User: The target is a VapC9 PIN-like domain-containing protein from Archaea: MDLIIDACGWTAAVDASVNLDHALLPLVGRPTWLVPEGVREELSAIDLQRRGLLLALLDQRATVVEAPEAGLHPDDHIVDLAVQRRAATLTVDRGLKGRLIQAGCPVIEVVDGHRLRRIDP

The starting minibinder is: SREREERAYREILEAIKRILAERPENASEMLERVIDRHLGGFRDGDALMSIHDRLLAYMKAQRAAARARGDEAQEEFVDDLITDFILLFIRLLQ

Structure prediction before any mutation:
Amino acid sequence: MDLIIDACGWTAAVDASVNLDHALLPLVGRPTWLVPEGVREELSAIDLQRRGLLLALLDQRATVVEAPEAGLHPDDHIVDLAVQRRAATLTVDRGLKGRLIQAGCPVIEVVDGHRLRRIDP
Amino acid sequence: SREREERAYREILEAIKRILAERPENASEMLERVIDRHLGGFRDGDALMSIHDRLLAYMKAQRAAARARGDEAQEEFVDDLITDFILLFIRLLQ
């Protein structure tokens, strides 16, 4: 199963020091990690305080997916990609979670600052 | 100081070389201990990033060399170690 990375979900997982490979295994297996182009751009603004290390870690593990059209909002891209790939999405954004569940896509979230939880539609 | 920075770089590099040669099961713990031992007291973020970038470049070159010779086990081991290495520096700079 593919895993789509949202900016808030990535930051939360890194801050929680979650071993993502171990924590993801029972939830989605060994996923291909996908990061929408617009999400990577959001992370670059946040990563100034981290000296580029959030992006370095993301680029080590994930594939960047180009937006299908200019100006597409990253949340819209995430939902479209999740449906197309039948993918899970790592996020803590309540609005995006609701959209994904309604679209029939699972969500992975960081809970209690240190573990992952899967929410199914 | 530059001498302290260069000594820390060389000590960690030699430890990484041993880890890549032996591929111990506790590689991540060994890497963490060596980084903490030599960099745990560093307060200069620029020096830390200089050391990080040099060591990362070395490991990326080793990953590329393993890939070029078809050594998939070594390529995967180095790839995992790079991930652990970046995470350690994220924590070190907090």

How does it sit?

Expert: All structures and outcomes here are computed, not measured. Binder helix 4 lays Ile86, Leu87 and Ile90 across a hydrophobic patch formed by target Val14, Leu53, Ala56 and Leu57. Binder Arg63, Asp79 and Thr83 hydrogen-bond to target Gln60. From binder helix 3, Asp46 forms a salt bridge with target Arg51, while Met49 and His52 rest against target Leu53.

User: Binder Gly45 and Leu93 graze target Arg51 and Leu53, respectively. Any binding penalty from Gly45Asn with Leu93Phe?

Expert: Yes, a predicted penalty. Both new side chains meet target Arg51, and Phe93 also lies against target Leu53. These added contacts don't explain the loss, and neither mutation can be blamed alone.

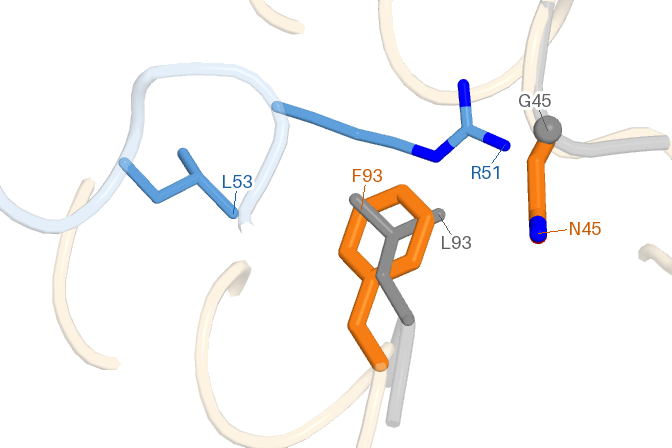
Gly45Asn and Leu93Phe near target Arg51 and Leu53, with old side chains gray, new ones orange and target residues blue. Only one of the repeated predictions is pictured each time, with dashes for its possible hydrogen bonds; the text goes by what most predictions agree on, which may be fewer bonds.

User: Binder Ile90 nestles against target Val14, Leu53 and Leu57. What's the binding verdict on Ile90Gly?

Expert: Unfavorable: much weaker predicted binding, with no reliable placement on the target. Glycine probably leaves the hydrophobic patch uncovered and loosens the helix.

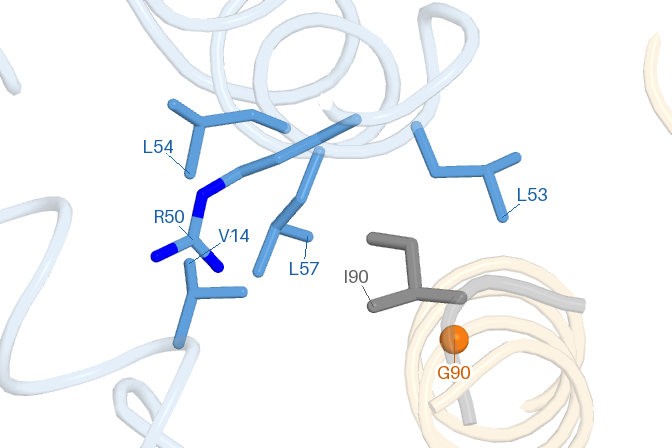
Ile90Gly with target Val14, Leu53 and Leu57.

User: Binder Leu87 touches target Leu57. Any binding benefit from Leu87Gln?

Expert: Yes, a predicted benefit, making this the current lead. Gln87 keeps that contact, while binder Ile86 gains target Gln60 and binder Leu93 gains target Arg51. Glutamine may suit the patch's edge, combining a stem long enough to pack with a polar tip.

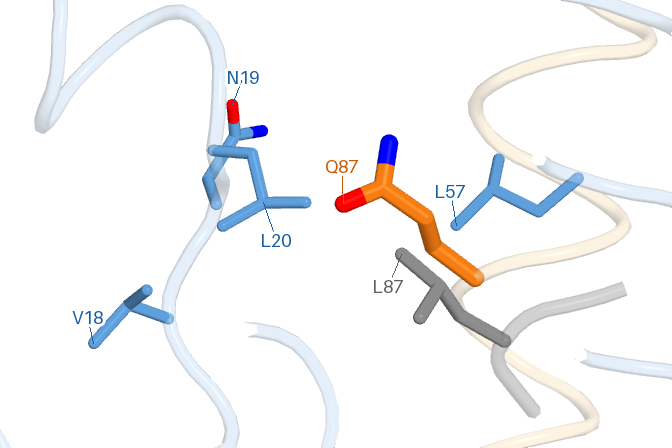
Leu87Gln with target Val18, Asn19, Leu20 and Leu57.

User: Binder Leu93 now meets target Arg51, and terminal Gln94 skims target Val14, Asp15 and Ser17. Will Leu93Gln with Gln94Thr let the binder engage the target more strongly?

Expert: No, about as strongly in the prediction, so neither is kept. Gln93 lies against target Leu53, and Thr94 only brushes target Val14 and Arg50. Contacts gained elsewhere along helix 4 bring no clear advantage.

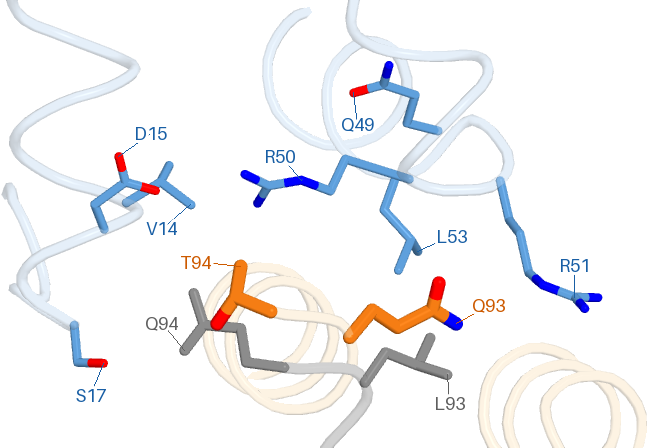
Leu93Gln and Gln94Thr with target Val14, Asp15, Arg50, Arg51 and Leu53.

User: Binder Asp80, on helix 4, forms a salt bridge with target Arg30. Verdict on Asp80Leu?

Expert: Detrimental to predicted binding. Leucine loses the bridge and hardly reaches target Asp21. The charge pair may matter in this particular design, though that needn't make aspartate essential here.

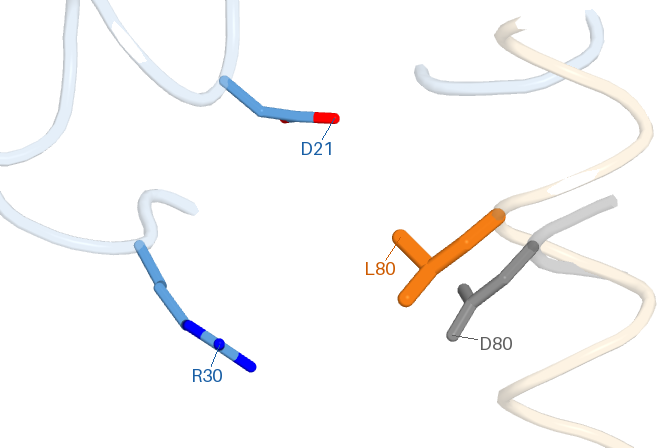
Asp80Leu with target Asp21 and Arg30.

User: Binder Asp79 hydrogen-bonds to target Gln60, including through a backbone contact. Any binding penalty from Asp79Leu?

Expert: Yes, a computed penalty. Leu79 rests against target Gln60 and Arg61, but the hydrogen bonds disappear, as do those from binder Arg63 and Thr83 to target Gln60. Disrupting that network probably outweighs a new salt bridge between binder Glu76 and target Arg30.

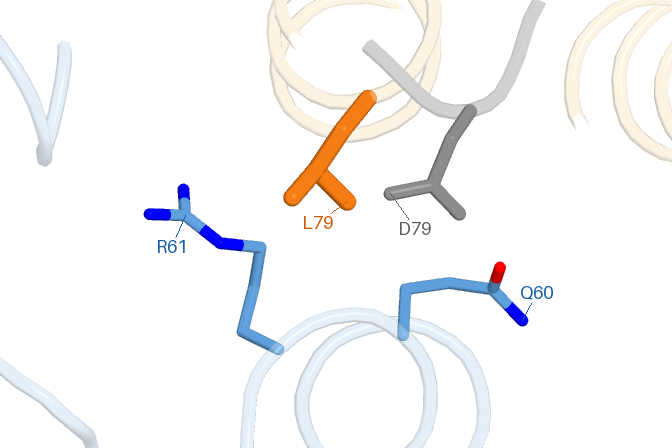
Asp79Leu with target Gln60 and Arg61.

User: Binder Ile90 still covers target Val14, Leu53 and Leu57. What's the binding verdict on Ile90Tyr?

Expert: Favorable: stronger predicted binding, and it joins Leu87Gln in the current lead. Tyr90 contacts target Val14, Leu53 and Leu54, and both touches and hydrogen-bonds to target Asp15 and Arg50. Its ring likely preserves hydrophobic cover while its hydroxyl reaches polar partners.

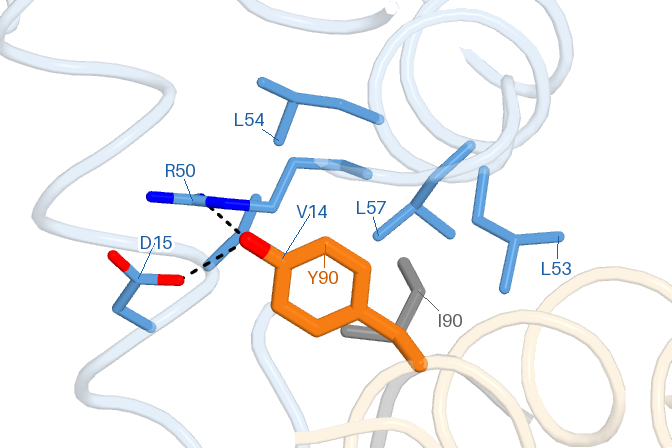
Ile90Tyr with target Val14, Asp15, Arg50, Leu53, Leu54 and Leu57.

User: Binder Ile86 sits against target Leu53, Ala56 and Leu57. Any binding benefit from Ile86Tyr?

Expert: None. It's a large predicted liability. Tyr86 keeps target Ala56 and Leu57 but trades Leu53 for Gln60. The ring may be too bulky for this central position, even though binder Gln87 gains a hydrogen bond to target Leu20's backbone.

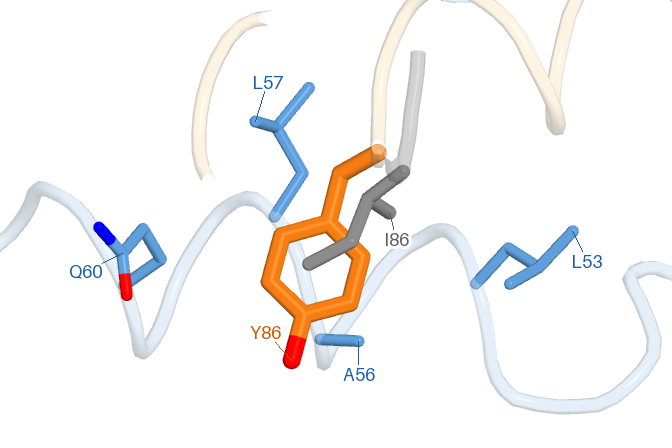
Ile86Tyr with target Leu53, Ala56, Leu57 and Gln60.

User: Binder His52 leans on target Leu53. Will His52Pro let the binder engage the target more strongly?

Expert: No, far less strongly, as modelled. Pro52 makes no lasting target contact, and binder Met49 also loses target Leu53. Proline lacks a backbone hydrogen-bond donor and probably distorts helix 3.

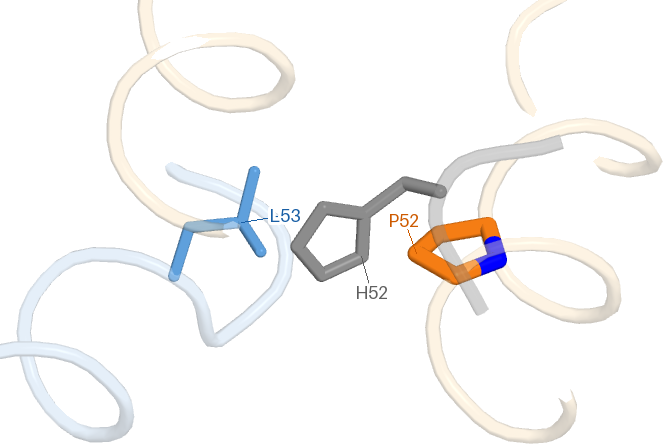
His52Pro with target Leu53.

User: In the current lead, binder Asp80 pairs with target Arg61. Verdict on Asp80Trp?

Expert: Neutral for predicted binding, so it isn't kept. Trp80 finds no stable target partner, and binder Thr83 loses a hydrogen bond to target Arg61. Both this and the leucine trial remove a salt bridge, so the cost may depend on the surrounding design or the replacement. The contacts don't settle which.

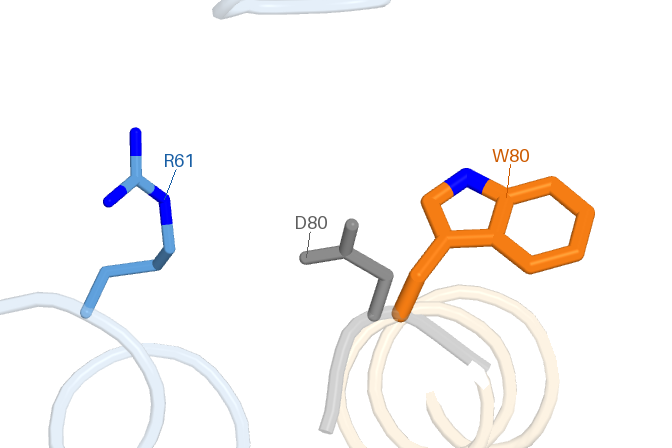
Asp80Trp with target Arg61.

User: Binder Leu93, at the end of helix 4, now just brushes target Leu53. Any binding penalty from Leu93Pro?

Expert: Yes, a large predicted penalty, and the binder's position becomes uncertain. Since the variant carrying glutamine here is tolerated, backbone disruption seems likelier than a need for leucine.

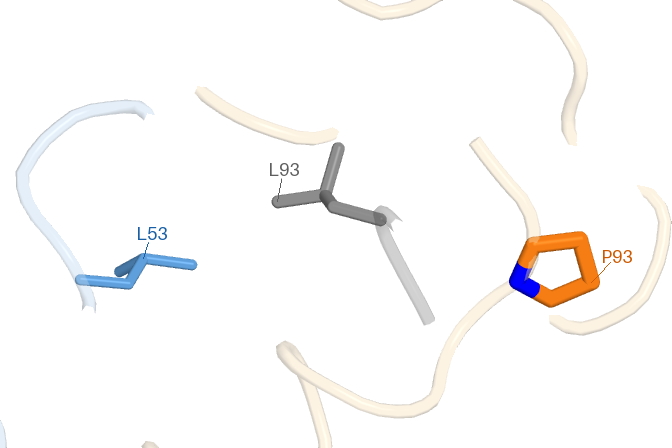
Leu93Pro, overlaid on the earlier design's pose, with target Leu53.

User: Binder Phe89 grazes target Leu53, while Tyr90 covers the patch and bonds to target Asp15 and Arg50. What's the binding verdict on Phe89Tyr with Tyr90Glu?

Expert: Unfavorable: far weaker computed binding, with no dependable bound arrangement. Replacing a ring with a negative charge beside target leucines and Asp15 is a plausible cause, but this trial doesn't separate the mutations.

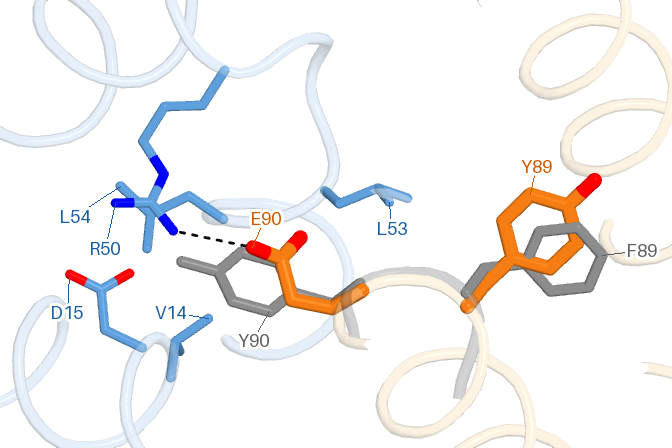
Phe89Tyr and Tyr90Glu with target Val14, Asp15, Arg50, Leu53 and Leu54.

User: Binder Met49 lies against target Arg51 and Leu53. Any binding benefit from Met49Glu?

Expert: None. It's a severe liability in the prediction, which yields no convincing complex. Although glutamate could pair with arginine, this spot appears to need nonpolar packing against the leucine and the arginine's hydrocarbon stem.

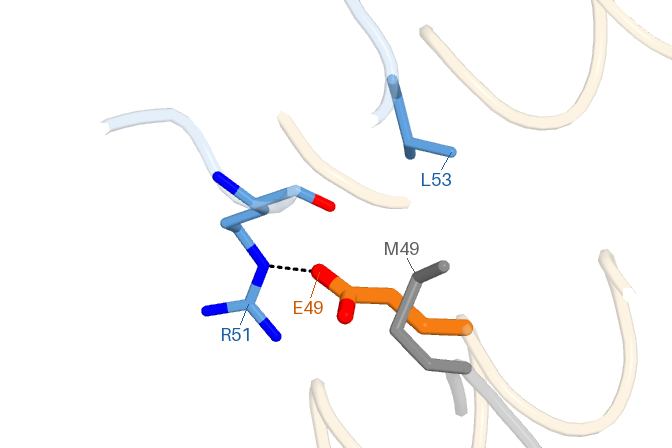
Met49Glu with target Arg51 and Leu53.

User: Binder Ile82 touches target Gln60. Binder Gln87 touches target Leu57 and hydrogen-bonds to target Val18's backbone. Will Ile82Met with Gln87Asn let the binder engage the target more strongly?

Expert: No, it is expected to bind far less strongly, and its placement is unresolved. Asparagine may be too short to span both of glutamine's partners, though methionine could also disturb the fit.

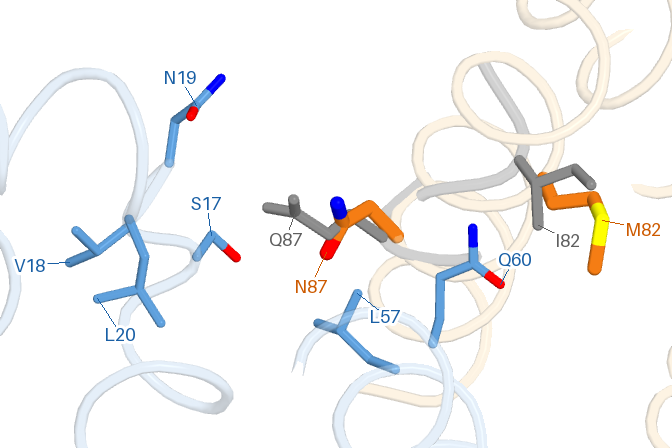
Ile82Met and Gln87Asn with target Val18, Leu20, Leu57 and Gln60.

User: Binder Thr83 hydrogen-bonds to target Gln60 and Arg61, and binder Arg91, further along helix 4, skims target Ser17. Verdict on Thr83Phe with Arg91Gln?

Expert: Beneficial for predicted binding, and both enter the current lead. Phe83 settles among target Leu20, Asp21, Trp33, Leu57 and Arg61, while Gln91 rests on target Ser17. Binder Asp84 and Gln87 gain hydrogen bonds to target Asn19 and Leu20's backbone, respectively. Filling a largely hydrophobic pocket may outweigh the bonds to target Gln60 lost at binder positions 79 and 83, but neither mutation is tested alone.

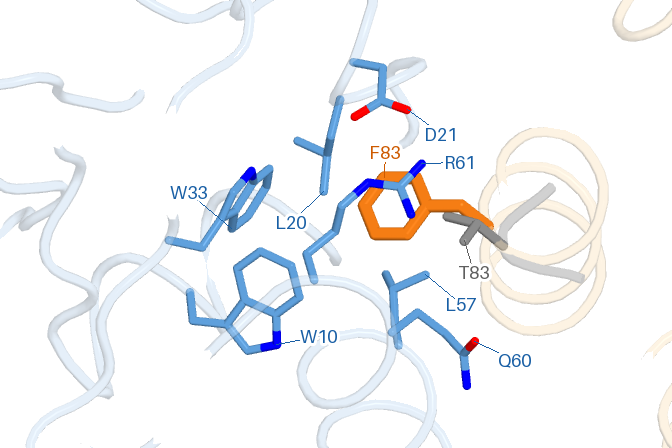
Thr83Phe with target Leu20, Asp21, Trp33, Leu57 and Arg61.

User: Binder Ser28, on helix 2, lightly touches target Asn19 and His22. Any binding penalty from Ser28Tyr?

Expert: None predicted, and no bonus either, so serine stays. Tyr28 packs against target Asn19, while binder Asp84 loses its hydrogen bond to that residue. The changes may cancel.

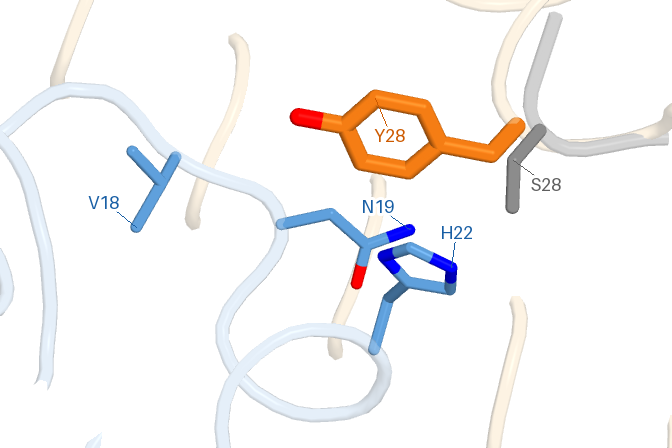
Ser28Tyr with target Val18, Asn19 and His22.

User: Binder Gln94 now hydrogen-bonds to target Asp15. What's the binding verdict on Gln94Glu?

Expert: Unfavorable: weaker modelled binding. Glu94 puts a negative charge beside target Asp15, probably replacing a hydrogen bond with repulsion. Binder Asp84 also loses its bond to target Asn19.

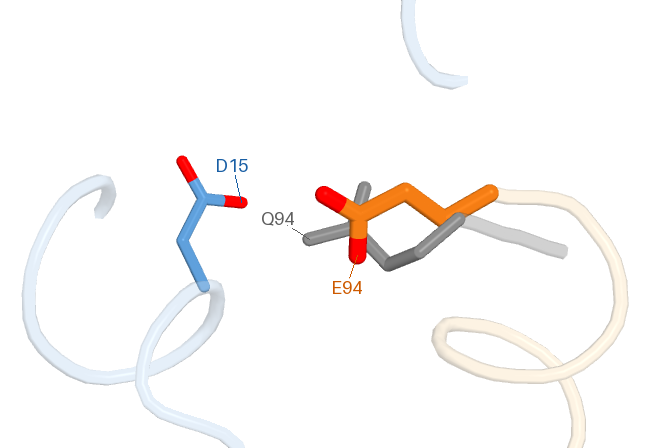
Gln94Glu with target Asp15.

User: Which design is best overall?

Expert: The one carrying Thr83Phe, Leu87Gln, Ile90Tyr and Arg91Gln. Its predicted binding is far better than the starting design's, and its interface is modelled with confidence.

Its sequence is: SREREERAYREILEAIKRILAERPENASEMLERVIDRHLGGFRDGDALMSIHDRLLAYMKAQRAAARARGDEAQEEFVDDLIFDFIQLFYQLLQ

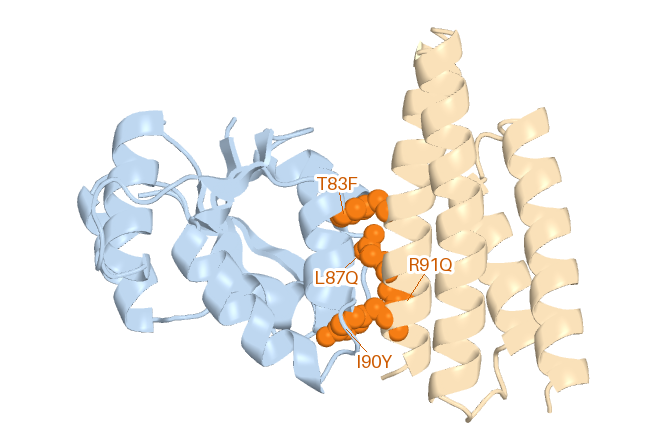
The whole final complex, with the target pale blue, the binder pale orange and side chains that differ from the start as orange spheres.

User: What does this target want from a binder?

Expert: The predictions favor a hydrophobic center with polar edges, carried mainly by binder helix 4. That means an aromatic ring with a hydrogen-bonding tip at 90, a compact hydrophobe like isoleucine at 86, and glutamine at 87 to reach both target Leu57 and the nearby loop backbone. Phenylalanine at 83 and glutamine at 91 are favored as a pair. On helix 3, the favored design keeps Met49 and His52 against target Leu53, Asp46 paired with target Arg51, and Arg63 bonded to target Gln60.

The predictions disfavor proline at binder positions 52 and 93, glycine at 90, tyrosine's bulk at 86, and leucine in place of the aspartates at 79 and 80. They also argue against negative charge at 49, at 94 and possibly at 90, where it would face the target's hydrophobic patch or its Asp15.